Substitutions in an antibody Fv modelled against a Streptomyces S1 motif protein

The target was an S1 motif domain-containing protein from Streptomyces.

Target sequence: MSMSNDEFDVVITLVSTVGVMVEAQGFEGFVDLRKHPSWWDGADSPQIGDRLHVVVLDDSRTPPRLSALQDDIEISRRARGGGP

Starting Fv (each chain numbered sequentially, with H: and L: marking its heavy and light chain residues and target residues unprefixed): VH: QVQLLESGGKLVKPGGSLRLSCAASGFTFSSYPMIWIRQAPGKGLEWISYINNGGGLKIYADSLMGRFTISRDNAKNSLYLQMNSLRTEDTAVYYCARVDMSDDPDGMGHSKFAHWGQGTLVTVSS VL: DIVMTQSPLSLPVTPGEPASISCRSSQSRYSQYLSLFLEWYLQKPGQSPQLLIYLASKRASGVPDRFSGSGSGTDFTLKISRVEAEDAGVYYCMQSLQFPITFGGGTKVEIK

Predicted complex (target, then binder):
């Protein structure tokens, strides 16, 4: 089942050299460092236990690939036909 | 041609302080996380610190006991390691390395350390 | 912490013969992803470490095809199909899946 363009509230469970692992109920995902606001705009750096709002970019990979960037979230909402 | 050059290693007495530098050229420094790795004489490799591209995320090996501080100046293409309260066990060659990220920013990145400096020797001795 | 255990510690090899180095990690919640962050480095005498293998099995640029990596989960292997004199040095495995980044203890390959 495709989860592309779905949004989730997740919690960071691992910080790696290139991004973070995150989870929600029954779901794991990965946010690349460049898909976290701290890369671009000086937002607080990711820490284990932080809550994050994300959108699914690619669920064909294991783990699914996510973004926490507001621009990506807005693009995804528009792709769903303007719904939230 | 990516180049990294560590400097500042020298002989210091226990309890002393020392600042290492790593000068970067040949790439957009501000786009890459960086690491420090050390190697005591005749011993293996030990990661000691990581800093992300913007400098906001800094991570240290627990063995450092809070004595070292990693920093970067992206305008000067330079990475730093401030070492305080030095101990004889800190005697090592110190390397900086670039964290290379995958070309696929939408996926799980994978890292590799394809670019290392030549190292700078820190000797901590009475 | 993920502990990386290499064997053997020392590996004398006759030129032209194969060599094999083992690296085993301790368990992690995320061990299924470890191969994505598993790398091999060679440090030749008097030199900085150089990347040989990343993604457990992918050769870095310029690395001869006699080097191959394999493995998944917690067990990984570096093989040299036909050892040459220039292959002498210390081989390290490394994981960067989770901090702290950890290296294996090293395997010293000596040419006899």
């Amino acid at each position: 089942m495709s989860m592309s363009n779905d949004e989730f509230d997740v919690v960071i469970t691992l910080v790696s050299t290139v991004g973070v692992m995150v989870e929600a109920q029954g779901f794991e995902g990965f946010v690349d460092l460049r898909k976290h606001p701290s890369w671009w705009d000086g937002a607080d750096s990711p820490q284990i236990g932080d809550r994050l709002h994300v959108v699914v970019l690619d669920d064909s990979r294991t783990p699914p690939r996510l973004s926490a960037l507001q621009d990506d979230i807005e693009i995804s909402r528009r792709a769903r036909g303007g719904g939230p | 041609q990516v180049q990294l050059l560590e400097s500042g290693g020298k002989l210091v007495k226990p309890g002393g302080s020392l600042r290492l530098s790593c000068a970067a050229s040949g790439f957009t420094f501000s786009s890459y996380p960086m690491i420090w790795i050390r190697q005591a004489p005749g011993k293996g490799l030990e990661w000691i610190s990581y800093i992300n591209n913007g400098g906001g995320l800094k991570i240290y090996a627990d063995s450092l006991m809070g004595r070292f501080t990693i920093s970067r100046d992206n305008a000067k293409n330079s990475l730093y390691l401030q070492m305080n309260s030095l101990r004889t066990e800190d005697t090592a060659v110190y390397y900086c390395a670039r964290v290379d990220m995958s070309d696929d920013p939408d996926g799980m990145g994978h890292s590799k350390f394809a670019h290392w400096g030549q190292g700078t020797l820190v000797t901590v001795s009475s | 912490d993920i502990v990386m255990t290499q064997s053997p510690l020392s590996l004398p090899v006759t030129p032209g013969e194969p060599a094999s180095i083992s690296c085993r990690s301790s368990q992690s919640r995320y061990s299924q992803y470890l191969s994505l962050f598993l790398e091999w480095y060679l440090q030749k005498p008097g030199q900085s470490p150089q990347l040989l293998i990343y993604l457990a099995s992918k050769r870095a640029s310029g690395v001869p095809d006699r080097f191959s990596g394999s493995g998944s989960g917690t067990d990984f292997t570096l093989k040299i199909s036909r050892v040459e004199a220039e292959d002498a040095g210390v081989y390290y495995c490394m994981q960067s899946l989770q901090f702290p980044i950890t290296f294996g203890g090293g395997t010293k390959v000596e040419i006899k």

All structures and effects on binding were predicted by computation, and none was measured.

1. The first candidate carried H:Asn53Asp in CDR-H2, where the asparagine had rested against target Trp39. It ranked higher than the starting design and became the reference, the design on which later candidates were built and judged. The aspartate still lay against Trp39, while H:Asn52 gained a hydrogen bond to that residue's backbone and H:Leu57 met Ser38 and Trp39. Better seating of the loop probably outweighed contacts lost by H:Tyr50 and H:Met101.

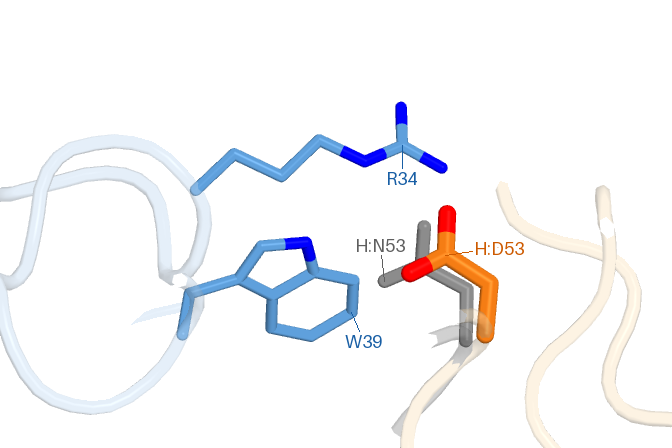
H:Asn53Asp near target Arg34 and Trp39, with the old binder laid onto the new pose, the old side chain gray, the new one orange and target residues blue. Dashes in these pictures mark polar contacts in a single prediction; only those that persist from model to model count as bonds in the text.

2. In H:Pro105Trp + L:Tyr30Leu, the replaced CDR-H3 proline had only grazed Arg61, whereas the CDR-L1 tyrosine had hydrogen-bonded to Thr13 and Glu28 and packed against Thr13, Leu14 and Met21. Predicted affinity fell. The leucine kept only Leu14, the tryptophan brushed Asp32 and Lys35, and H:Asp103 and L:Arg29 lost salt bridges. Loss of the tyrosine's ring and hydroxyl was a plausible cause, but the substitutions were not tested separately.

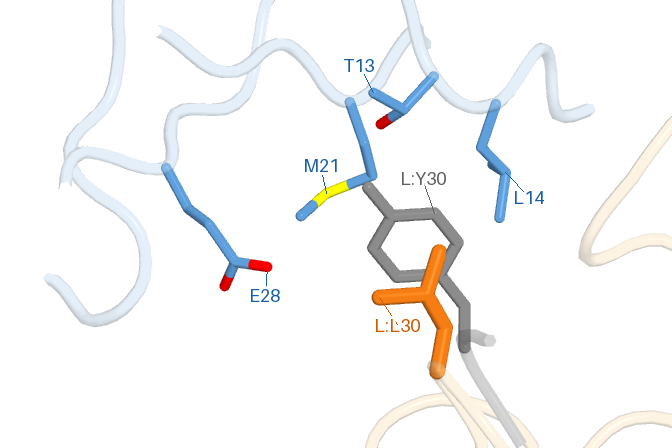
L:Tyr30Leu with target Thr13, Leu14, Met21 and Glu28.

3. H:Asp53Ala removed the carboxylate from the CDR-H2 residue lying against Trp39. This candidate ranked lower than the reference. Alanine still touched Trp39, but H:Leu57 no longer did, and other contacts were both gained and lost. The aspartate may have helped to position the loop in a way that a methyl group could not.

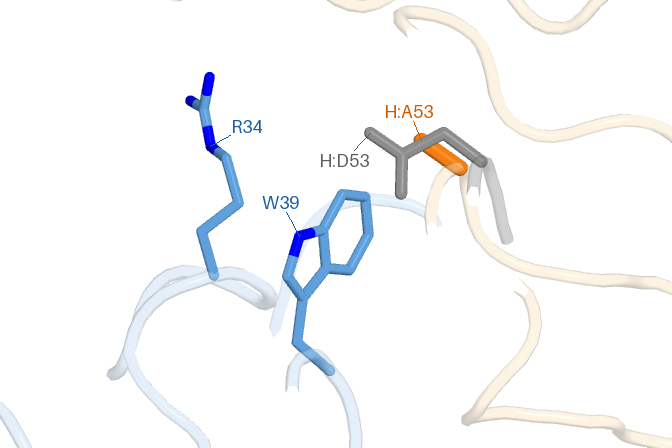
H:Asp53Ala beside target Arg34 and Trp39.

4. H:Asp104Ser altered a CDR-H3 residue in marginal contact with Arg61 and Arg65. Predicted affinity was essentially unchanged, and the reference was kept. The serine hydrogen-bonded to both arginines through its backbone, suggesting that an acidic side chain was dispensable here.

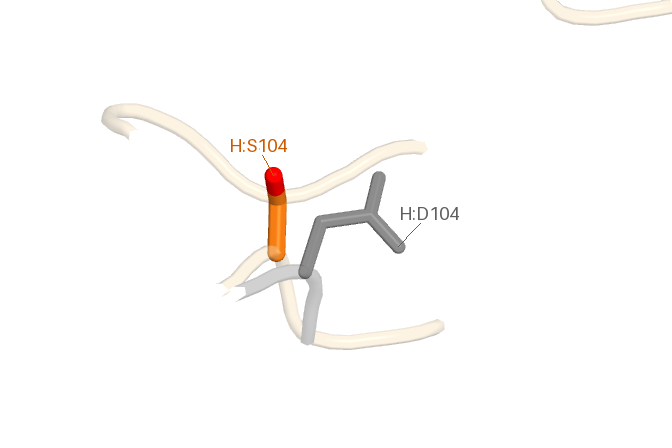
H:Asp104Ser, with no target residue close enough to be drawn.

5. H:His110Phe replaced a CDR-H3 histidine that only just reached Val18. The candidate ranked about level with the reference and was not adopted. Phenylalanine made the same glancing contact, so its more hydrophobic ring apparently had little target surface to bury.

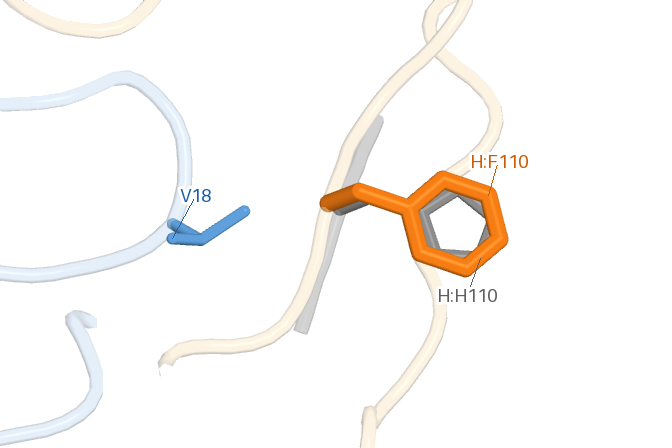
H:His110Phe near target Val18.

6. L:Leu97Ile exchanged a CDR-L3 leucine, packed against Leu14, for its isomer. Predicted affinity rose, and the candidate became the reference. Isoleucine lay against the same residue, so the contacts did not explain the gain, although its β-branched shape may have suited the loop better.

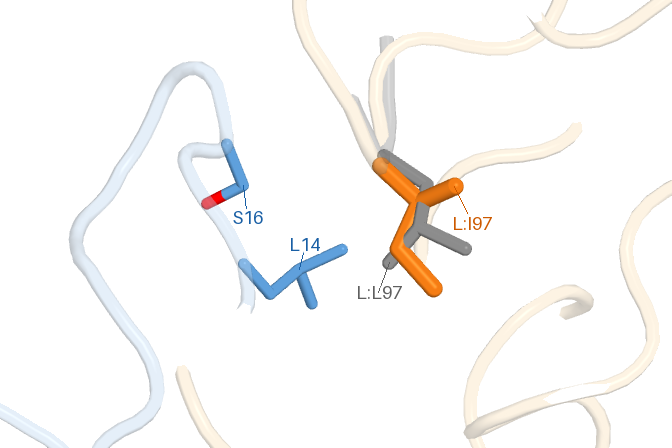
L:Leu97Ile with target Leu14 and Ser16.

7. H:Tyr50Thr shortened a CDR-H2 residue that had lightly touched Thr17, Leu33 and Trp39. The substitution was expected to reduce affinity. Threonine made no lasting contact with the target, and H:Asp53 lost its packing against Trp39. Despite its light contacts, the tyrosine probably filled useful space.

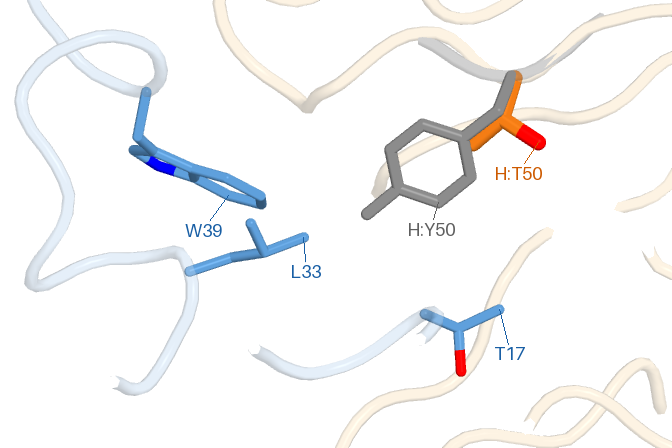
H:Tyr50Thr with target Thr17, Leu33 and Trp39.

8. H:Tyr50Val put a nonpolar residue in place of the same tyrosine, at the fringe of Thr17, Leu33 and Trp39. The candidate ranked lower. Valine also failed to engage the target. Because valine and threonine are similar in shape but differ in polarity, insufficient reach was the likelier explanation for both results.

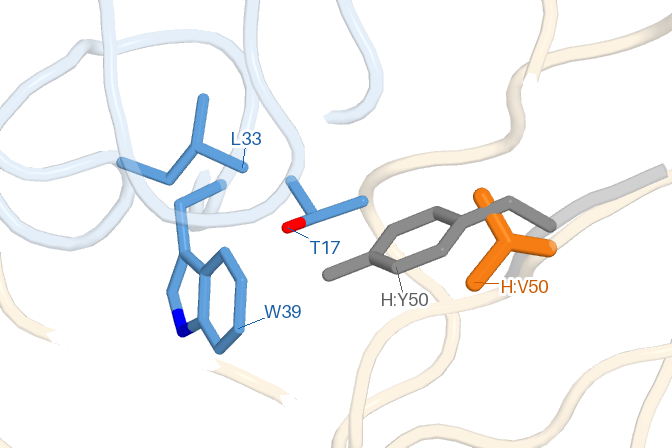
H:Tyr50Val with target Thr17, Leu33 and Trp39.

9. L:Gln98Val replaced a CDR-L3 glutamine that lay along Leu14 and hydrogen-bonded to the backbone of Val15. Predicted affinity decreased sharply. Valine merely skimmed Val15, and L:Arg29 lost its packing against Thr13 and its salt bridges to Glu23 and Glu28. A short side chain unable to hydrogen-bond seemed to loosen the light chain's hold on these target strands.

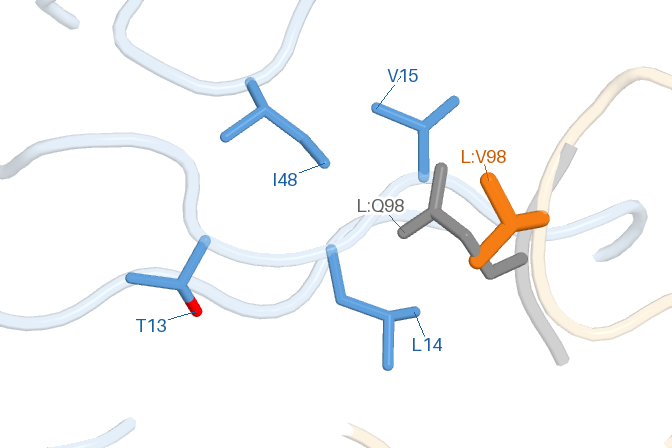
L:Gln98Val among target Thr13, Leu14, Val15 and Ile48.

10. H:Met108Gly removed a CDR-H3 side chain that had nestled against Met21, Phe30 and Pro63, at a position whose backbone bonded to Arg65. The candidate was expected to be a weaker binder. Glycine made only faint contact with Phe30, Asp32 and Arg65, and the salt bridge from H:Asp103 to Arg65 disappeared. The change probably uncovered a hydrophobic patch and made the loop more flexible.

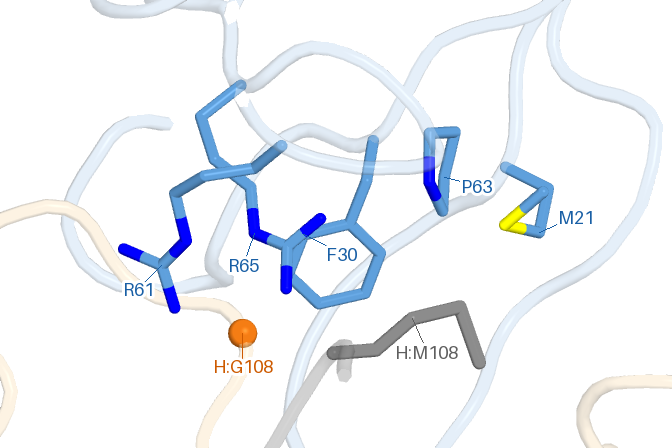
H:Met108Gly with target Met21, Phe30, Arg61, Pro63 and Arg65.

11. H:Ser111Gln lengthened a CDR-H3 residue that had hydrogen-bonded to Thr17. This candidate ranked far lower. Glutamine pressed against Thr17 and Val18 without forming that bond, while H:Met101 lost Val18, H:Met108 lost Met21 and H:Asp103 lost its bridge to Arg65. The site appeared too tight for a longer polar side chain to fit without displacing its neighbours.

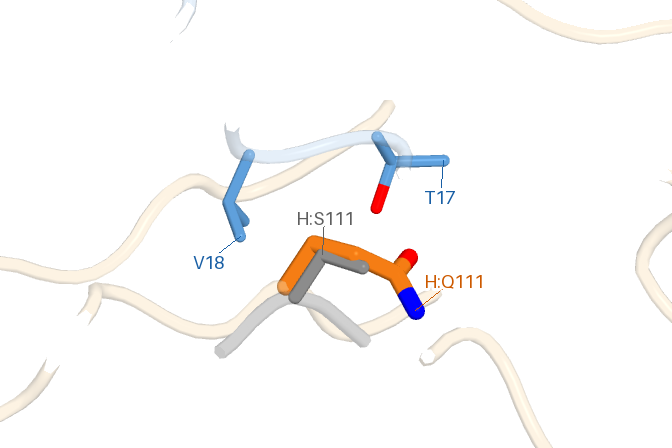
H:Ser111Gln beside target Thr17 and Val18.

12. H:Asp104Glu + L:Tyr33Thr changed an aspartate whose backbone bonded to Arg61 and a CDR-L1 tyrosine that rested on Pro63. Predicted affinity fell steeply. The glutamate scarcely reached Arg61, the threonine traded Pro63 for hydrogen bonds to Glu28, and packing against Thr13 and Thr17 was lost elsewhere in the light chain. Aromatic rings pack well against proline, and heavy chain position 104 had tolerated serine, so the tyrosine's removal was the likelier cause, though it was not isolated.

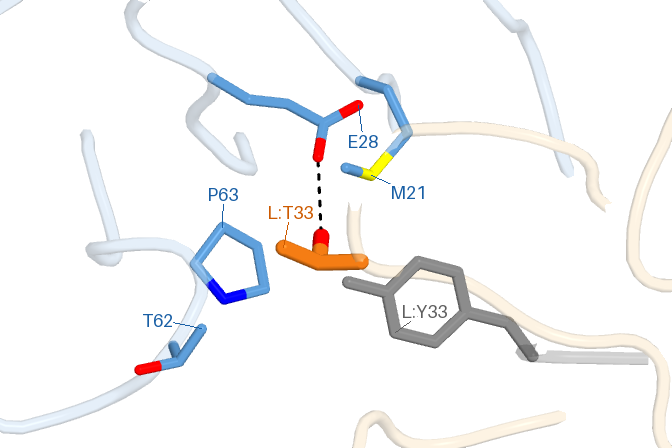
L:Tyr33Thr with target Met21, Glu28, Thr62 and Pro63, the old binder laid onto the new pose.

13. L:Ser96Tyr enlarged a CDR-L3 serine that sat against Thr17 and shared a backbone-to-backbone hydrogen bond with it. The substitution was expected to reduce affinity greatly. Tyrosine still touched Thr17, but the bond was gone, as were CDR-H3 contacts with Val18 and Arg65. The bulky ring probably prevented the close approach that backbone pairing requires.

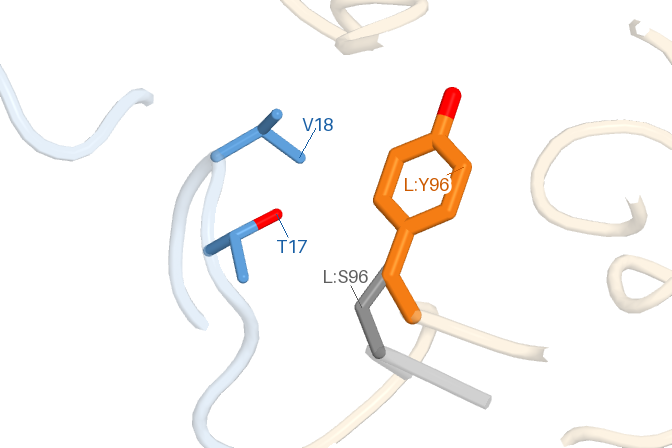
L:Ser96Tyr beside target Thr17 and Val18.

14. H:Leu57Val + L:Gln98Phe replaced a CDR-H2 leucine in contact with Leu33, Ser38, Trp39 and Ser45, together with the glutamine that engaged Leu14 and the Val15 backbone. A much weaker binder was predicted. Valine packed only against Pro46, and phenylalanine kept Leu14 without the hydrogen bond. Bonds from H:Asn52 to Trp39 and from L:Ser96 to Thr17 also vanished. Either substitution could have been responsible, although the result agreed with candidate 9 in suggesting a role for the glutamine's amide.

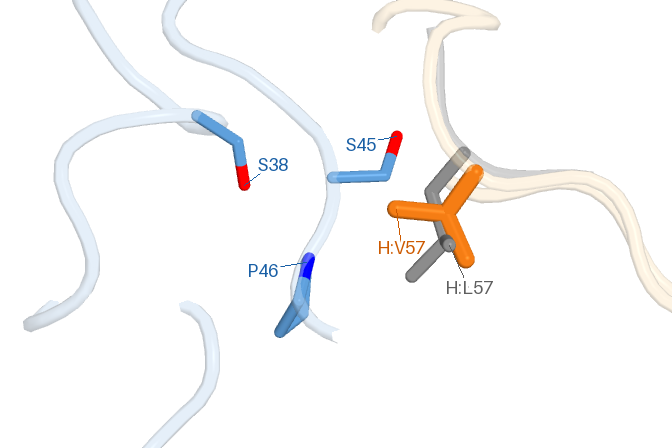
H:Leu57Val with target Ser38, Ser45 and Pro46, the old binder laid onto the new pose.

15. H:Asp53Glu added a methylene group to the aspartate, which in the current reference both packed against Trp39 and hydrogen-bonded to it. Predicted affinity decreased. Glutamate kept the packing and formed a salt bridge with Arg34, but the hydrogen bond was lost and H:Leu57 came away from Ser38. Taken with the asparagine and alanine results, this suggested that the position favoured a carboxylate on a short side chain.

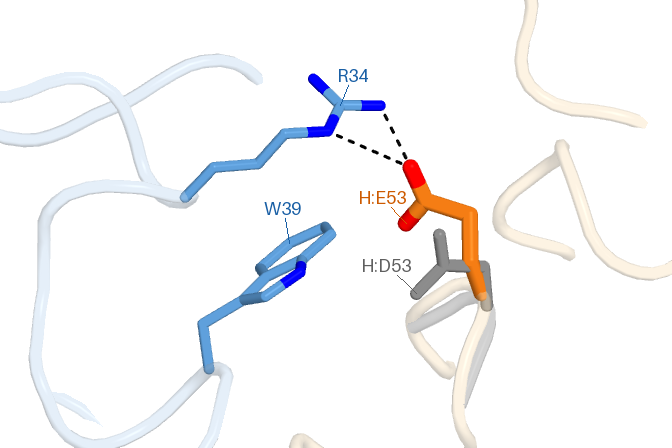
H:Asp53Glu with target Arg34 and Trp39.

16. H:Asp103Glu extended the CDR-H3 aspartate that formed salt bridges with Arg61 and Arg65. The ranking hardly moved, and the reference was retained. Glutamate paired with Arg34 instead, and H:Met108 lost contact with Met21. With several arginines nearby, one ionic pairing could apparently stand in for another.

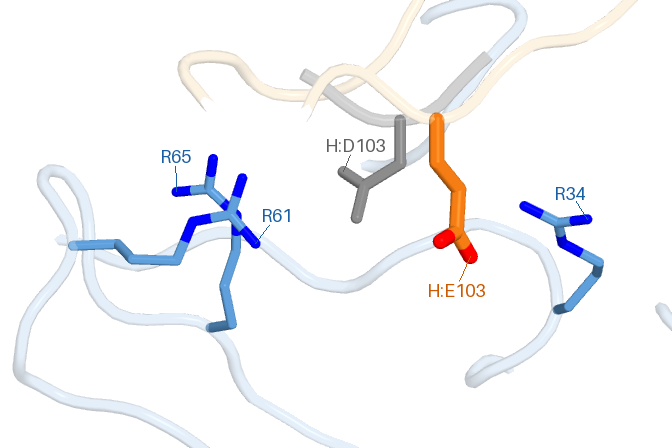
H:Asp103Glu among target Arg34, Arg61 and Arg65.

17. L:Phe37Asp introduced a charge in place of a CDR-L1 ring that had covered Ser16 and Val18. The candidate ranked far below the reference. Aspartate found no stable partner on the target, L:Ser96 lost its hold on Thr17, and L:Ile97 left Leu14. The phenylalanine had probably both buried Val18 and supported CDR-L3, roles for which a small, charged residue is poorly suited.

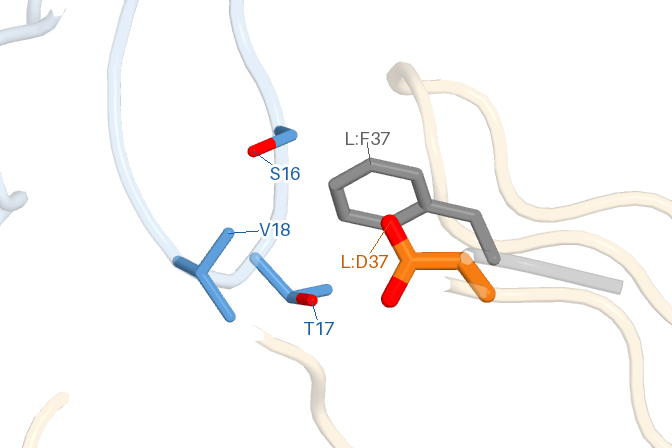
L:Phe37Asp with target Ser16, Thr17 and Val18.

18. H:Asn52Gly + H:Gly56Ser changed two CDR-H2 positions. The asparagine had packed against Trp39 and bonded to its backbone, while the glycine had been in slight contact with Ser38 and Gly42. Predicted affinity increased, making this candidate the reference. H:Gly52 only brushed Trp39, but H:Ser56 hydrogen-bonded to the backbones of Ser38, Asp41 and Gly42 and lay against Trp40. H:Pro33 also met Trp39, and H:Tyr50 engaged Leu33 and the Thr17 backbone. The serine may have capped the end of the target's short helix while the glycine made room, but their contributions could not be separated.

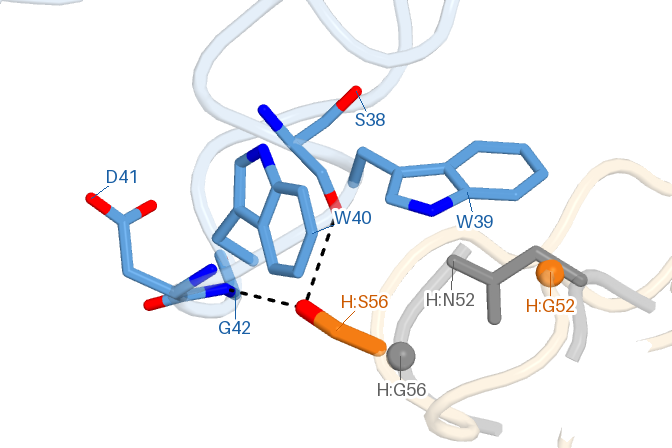
H:Asn52Gly + H:Gly56Ser with target Ser38, Trp39, Trp40, Asp41 and Gly42.

The best design overall was candidate 18, which carried H:Asn52Gly + H:Asn53Asp + H:Gly56Ser + L:Leu97Ile. It ranked far higher than the starting Fv, and its interface was predicted with confidence.

Final sequence: VH: QVQLLESGGKLVKPGGSLRLSCAASGFTFSSYPMIWIRQAPGKGLEWISYIGDGGSLKIYADSLMGRFTISRDNAKNSLYLQMNSLRTEDTAVYYCARVDMSDDPDGMGHSKFAHWGQGTLVTVSS VL: DIVMTQSPLSLPVTPGEPASISCRSSQSRYSQYLSLFLEWYLQKPGQSPQLLIYLASKRASGVPDRFSGSGSGTDFTLKISRVEAEDAGVYYCMQSIQFPITFGGGTKVEIK

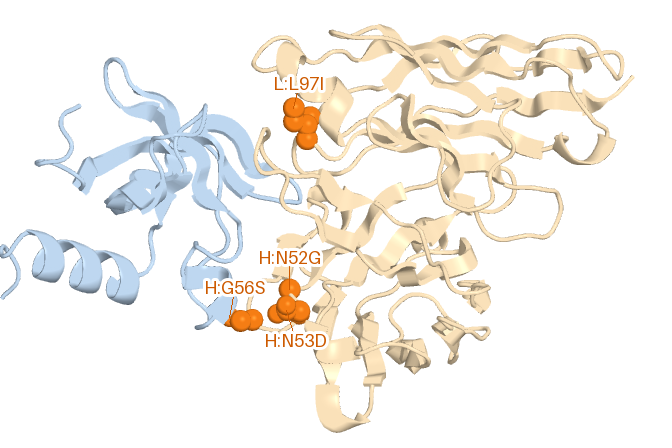
The whole final complex, with the target pale blue, the binder pale orange and side chains that differ from the start shown as orange spheres.

Along the target segment from Thr13 to Val18, the predictions favoured a close fit. Thr17 was best met by small residues, H:Ser111 and L:Ser96, with aromatic rings nearby at L:Phe37 and H:Tyr50. Around Leu14, the preferred residues were the branched L:Ile97, the long, polar L:Gln98 and probably L:Tyr30.

At the Trp39 helix, the predictions favoured a short acid at H:Asp53 and the pairing of H:Gly52 with H:Ser56, with H:Leu57 retained alongside. The patch formed by Met21, Phe30 and Pro63 called for hydrophobic cover from H:Met108 and possibly L:Tyr33. Positions facing the arginines were more forgiving, accepting H:Asp103Glu or H:Asp104Ser. The changes to avoid, as modelled, were enlarging the serines beside Thr17, trimming the large side chains that packed against the target, and placing a charge against Val18.